Q: What is the target, and where does the binder sit?

A: It is L-dopachrome isomerase from the mite Leptotrombidium deliense. A 92-residue helical minibinder lies against a mostly helical site, where nonpolar side chains mix with threonines and lysines. Every structure and binding change here is a computational prediction, not an observation.

Q: The target sequence is: MPALEVITNVPKDKIPADLARNLADTVSKLFGRPAAYVCVTIRPDTIISWGGKDAPAALVHISSIGLIDRERNKKASTTLFPLFHKNLGVTADRLFILFHEFTADNWGFKDSDKVNFG

The starting binder is: GREELLEELREMLRELREVFADDEELFELTAESAAEMYADHLERELEEIGDEEERRRELERQAEEIRRIVEEARREFREYQEEFRREERRRQ

How do they meet?

A: Binder helix 1 rests on target Lys29, Leu30, Lys75, Thr78 and Thr79, among others. Helix 2 runs from target Asn22 across Leu83 and Pro82 to His85. Acidic binder residues pair with the target's lysines.

Q: What about a binder with leucine in place of Val19, tyrosine in place of Phe20, glutamate in place of Leu26 and asparagine in place of Ser33?

A: This candidate underperforms in silico against the start, which remains the reference, meaning the best design so far. Val19, Phe20 and Leu26 originally surround target Lys29. Added polarity may disturb that packing, but there is no reliable pose to check.

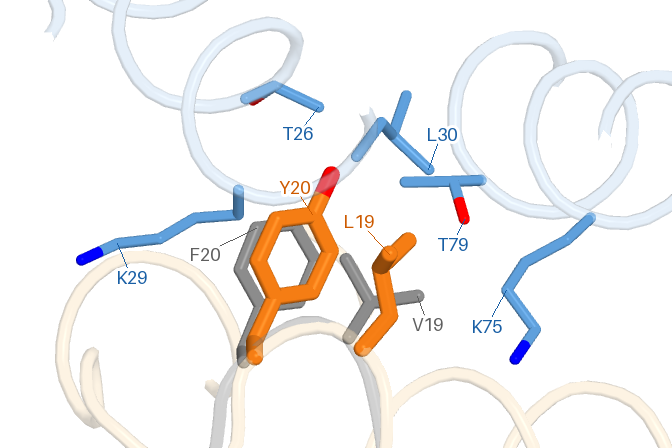
Tyrosine in place of Phe20 and leucine in place of Val19, overlaid on the earlier pose, with old side chains gray, new ones orange and target residues, including Lys29 and Leu30, blue. Each close-up shows one of several predicted models, with close polar atoms joined by dashes; the text counts only contacts that most of the models share.

Q: And aspartate in place of Glu15, isoleucine in place of Val19, aspartate in place of Glu32 and alanine in place of Ser33?

A: The set is computed to be favorable and becomes the reference. Ala33 adds target Leu83 to serine's contacts with Pro82 and Lys86, perhaps suiting that nonpolar spot. Ile19 keeps valine's partners, Asp15 gives up target Thr78, and Asp32 only grazes Lys86. No single mutation can take the credit.

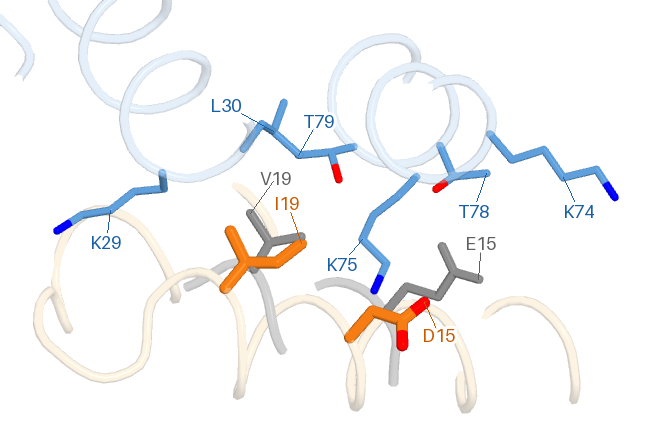
Isoleucine in place of Val19 and aspartate in place of Glu15, near target Lys29, Leu30, Lys75 and Thr78.

Q: What about glutamate in place of both Leu16 and Met37, with serine in place of Asp40?

A: That underperforms badly in silico. In the reference, Leu16 lies against target Thr79, Met37 covers Phe81, Pro82 and His85, and Asp40 hydrogen-bonds to His85. The new pose is uncertain, though burying two charges is a plausible cost.

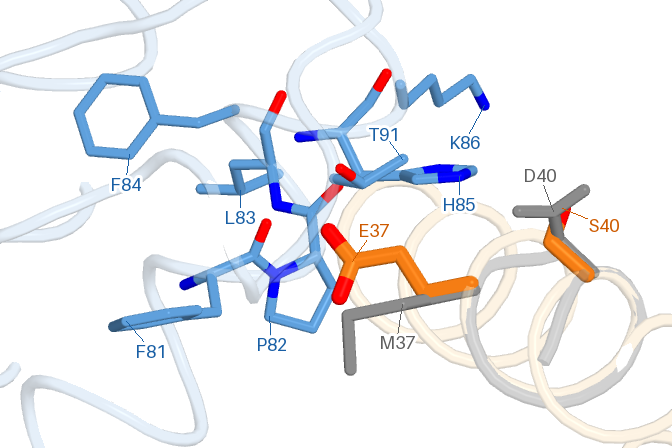
Glutamate in place of Met37 and serine in place of Asp40, overlaid on the earlier pose near target Phe81, Pro82 and His85.

Q: And phenylalanine in place of Met37 alone?

A: It outperforms the reference in silico and is kept. This helix 2 ring retains methionine's three partners and reaches target Ala92, although binder Ala34 loses contact with Pro82. A broad, rigid side chain probably covers this patch more fully.

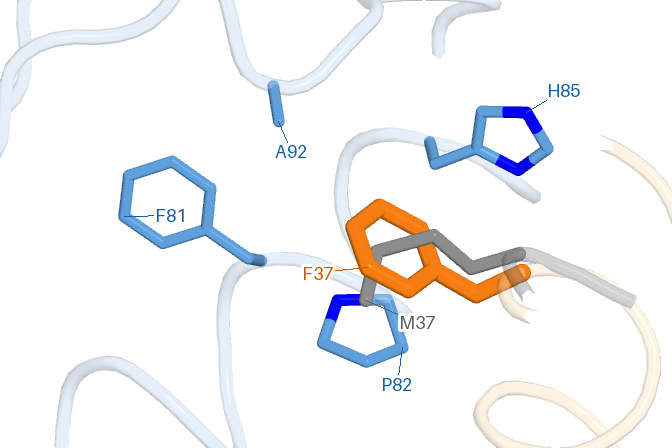
Phenylalanine in place of Met37, with target Phe81, Pro82, His85 and Ala92.

Q: How about aspartate in place of Glu18, tyrosine in place of Leu29, arginine in place of Ala34 and asparagine in place of Glu36?

A: Together they are computed to be strongly unfavorable. Leu29 normally touches target Asn22, and neutral asparagine cannot keep Glu36's salt bridge to Lys86. Arginine may also crowd target Pro82, but without a dependable pose the cause stays open.

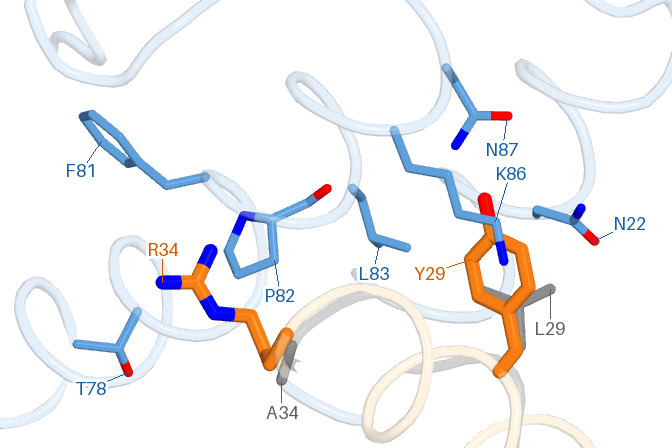
Tyrosine in place of Leu29 and arginine in place of Ala34, overlaid on the earlier pose near target Asn22 and Pro82.

Q: What does valine in place of Ala33 do?

A: It underperforms by a wide margin in silico. Alanine nestles among target Pro82, Leu83 and Lys86, whereas the valine candidate cannot be placed confidently. The space seems too tight for a branched side chain.

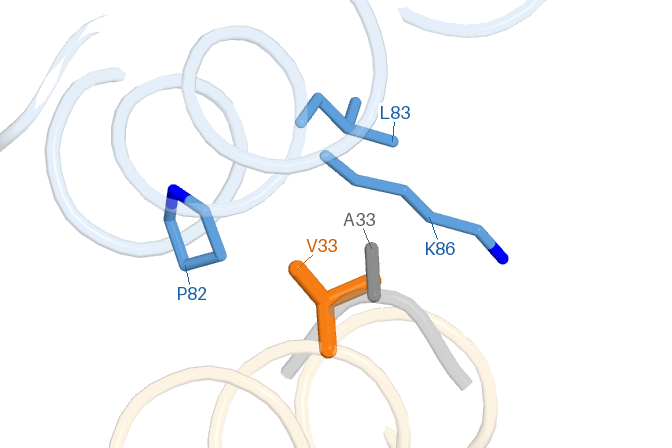
Valine in place of Ala33, with target Pro82, Leu83 and Lys86.

Q: And valine in place of Thr30?

A: This is computed to be favorable and carries forward. Both residues touch target Leu83 from helix 2. Exchanging a hydroxyl for a methyl preserves the shape and likely suits that leucine better. Elsewhere, binder Leu26 gains target Lys29, while binder Met12 loses Pro82.

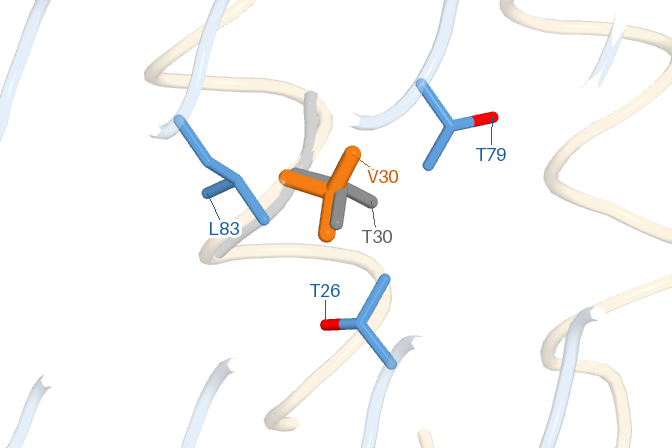
Valine in place of Thr30, with target Thr26, Thr79 and Leu83.

Q: What about tyrosine in place of Val30, arginine in place of Asp32, lysine in place of Ala34 and serine in place of Phe37?

A: In silico, the candidate underperforms severely. No trustworthy pose emerges. Serine removes the ring covering target Phe81 and Pro82, while tyrosine and lysine may overfill the spaces beside Leu83 and Pro82.

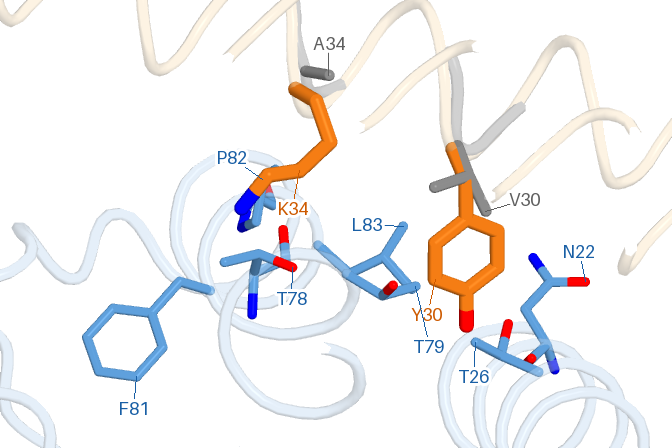
Tyrosine in place of Val30 and lysine in place of Ala34, overlaid on the earlier pose near target Pro82 and Leu83.

Q: And asparagine in place of Glu25?

A: It is computed to be neutral, so the reference stands. Neither residue at this helix 2 position steadily contacts the target.

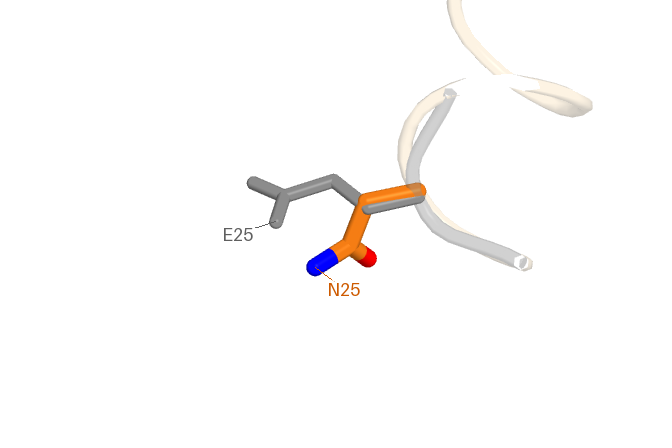
Asparagine in place of Glu25, with no target residue close enough to draw.

Q: What of glutamine in place of Glu88?

A: It roughly ties in silico and is not kept. This helix 3 position has no lasting target contact either way.

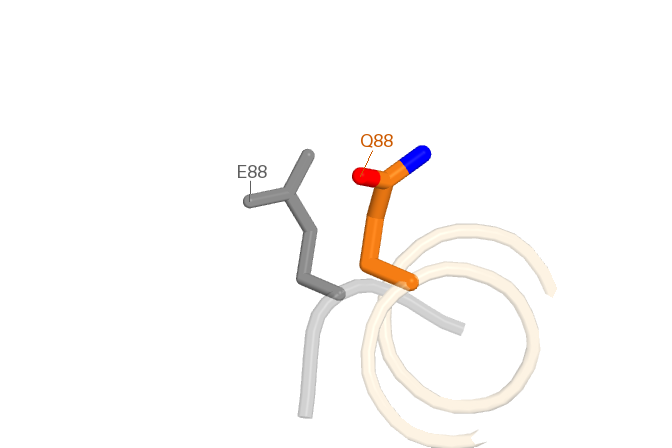
Glutamine in place of Glu88, with no target residue nearby.

Q: How about histidine in place of Asp15, threonine in place of Phe20 and tyrosine in place of Asp40?

A: The trio outperforms the reference in silico and replaces it. His15 rests against target Lys75, which aspartate only brushes. Tyr40 keeps target His85 and adds Thr91, while Thr20 keeps Lys29 but loses Thr26 and Thr79. Binder Glu8 also gains target Thr78, and binder His41 hydrogen-bonds to the Ala92 backbone. The wider reach may outweigh the lost ring, though the contributions cannot be separated.

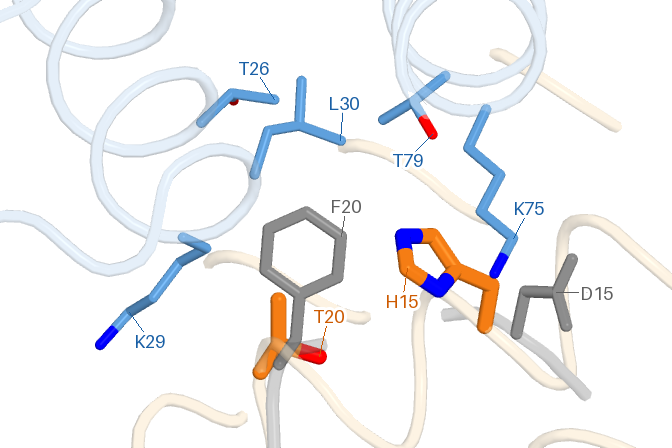
Threonine in place of Phe20 and histidine in place of Asp15, near target Thr26, Lys29 and Lys75.

Q: And asparagine in place of Phe37?

A: That mutation is computed to be unfavorable. Asparagine keeps target Pro82 and hydrogen-bonds to His85, but loses Phe81 and Ala92. The contacts of binder Glu8 and His41 disappear too. One hydrogen bond apparently cannot replace broad nonpolar coverage.

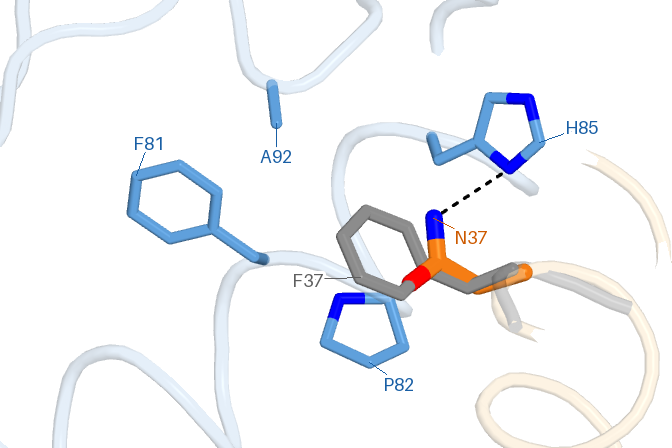
Asparagine in place of Phe37, with target Phe81, Pro82, His85 and Ala92.

Q: What does tyrosine in place of Leu26 do?

A: It underperforms heavily in silico. Leucine, early in helix 2, lies against target Asp25 and Lys29. With tyrosine the pose shifts: the new residue meets target Arg72 and Lys75 and hydrogen-bonds to the Leu30 backbone. Binder Thr20 and Asp22 lose Lys29, and Glu8 loses Thr78, suggesting that the ring does not fit the original arrangement.

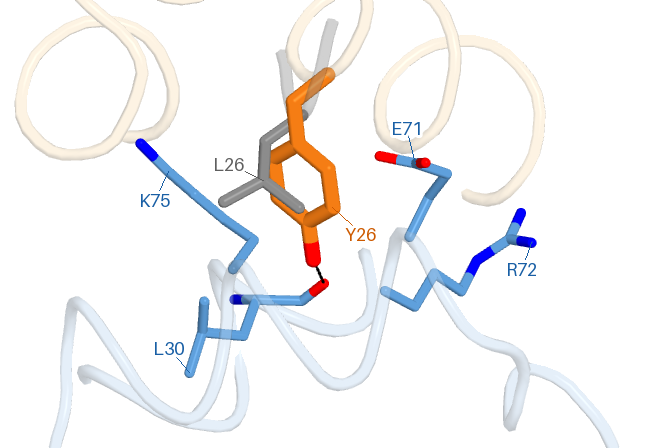
Tyrosine in place of Leu26, with the old binder overlaid on the new pose near target Leu30, Arg72 and Lys75.

Q: And glutamate in place of Ile19, aspartate in place of Thr20, and tyrosine in place of both Leu26 and Ala34?

A: The combination is computed to be highly unfavorable. Its pose is unresolved, but the acids may spoil packing around target Lys29 and Leu30, and Tyr34 may crowd Pro82. Tyr26 is already costly alone, so the others' share is unclear.

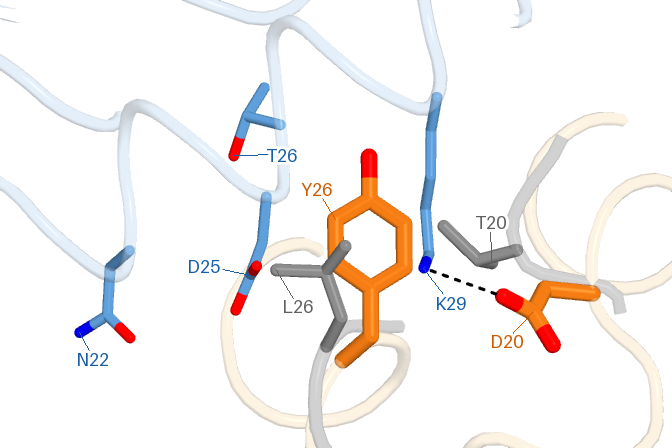
Tyrosine in place of Leu26 and aspartate in place of Thr20, near target Asp25, Thr26 and Lys29.

Q: What about phenylalanine in place of Tyr40?

A: The two are about level in silico, and tyrosine stays. Both rings touch target His85 and Thr91, so the hydroxyl seems dispensable. A new salt bridge from binder Arg44 to target Asp93 brings no evident gain.

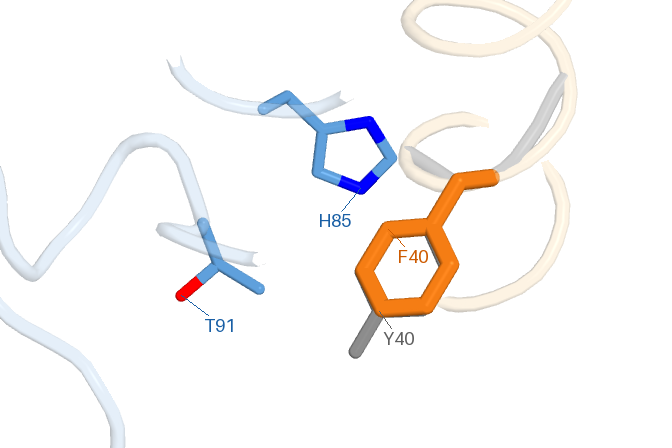
Phenylalanine in place of Tyr40, with target His85 and Thr91.

Q: And histidine in place of Glu8, glutamine in place of Asp22 and leucine in place of Ala34?

A: This candidate greatly underperforms in silico. His8 and Leu34 still touch target Thr78 and Pro82 respectively, but Gln22 forfeits the loop's salt bridge to Lys29. Binder Thr20 and His41 also lose their contacts. The missing charge, leucine's bulk or both could be responsible.

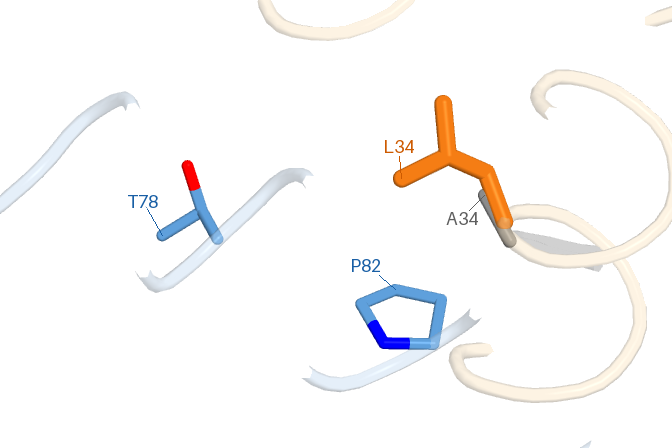
Leucine in place of Ala34, with target Thr78 and Pro82.

Q: Which design is best overall?

A: The one carrying His15, Ile19, Thr20, Val30, Asp32, Ala33, Phe37 and Tyr40. It far outperforms the start in silico, with a confidently predicted interface.

Its sequence is: GREELLEELREMLRHLREITADDEELFELVADAAAEFYAYHLERELEEIGDEEERRRELERQAEEIRRIVEEARREFREYQEEFRREERRRQ

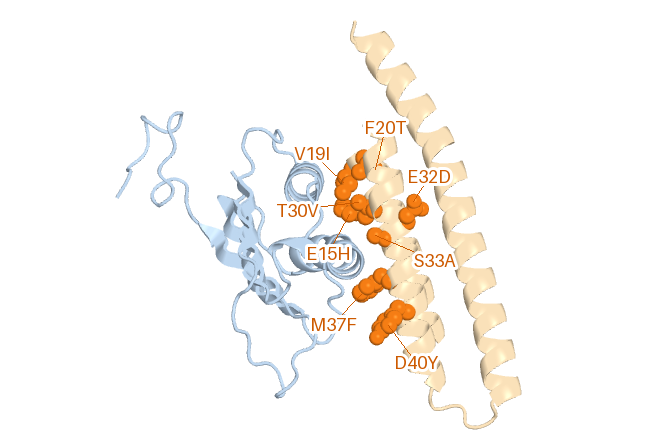
The final complex, with the target pale blue, the binder pale orange and side chains that differ from the start as orange spheres.

Q: So what does this target want from a binder?

A: The predictions favor nonpolar side chains of matched size along helix 2. Single mutations support Phe37 over target Phe81, Pro82, His85 and Ala92, Val30 against Leu83, and little Ala33 beside Pro82. Either ring tried at binder position 40 serves near His85 and Thr91.

With less certainty, since the evidence comes from grouped mutations, they favor His15 on target Lys75, Ile19 on Lys29 and Leu30, a small residue at binder position 34, and the acids Asp22 and Glu36 paired with target Lys29 and Lys86. They disfavor branching at binder position 33, tyrosine in place of Leu26, and polar side chains at position 37.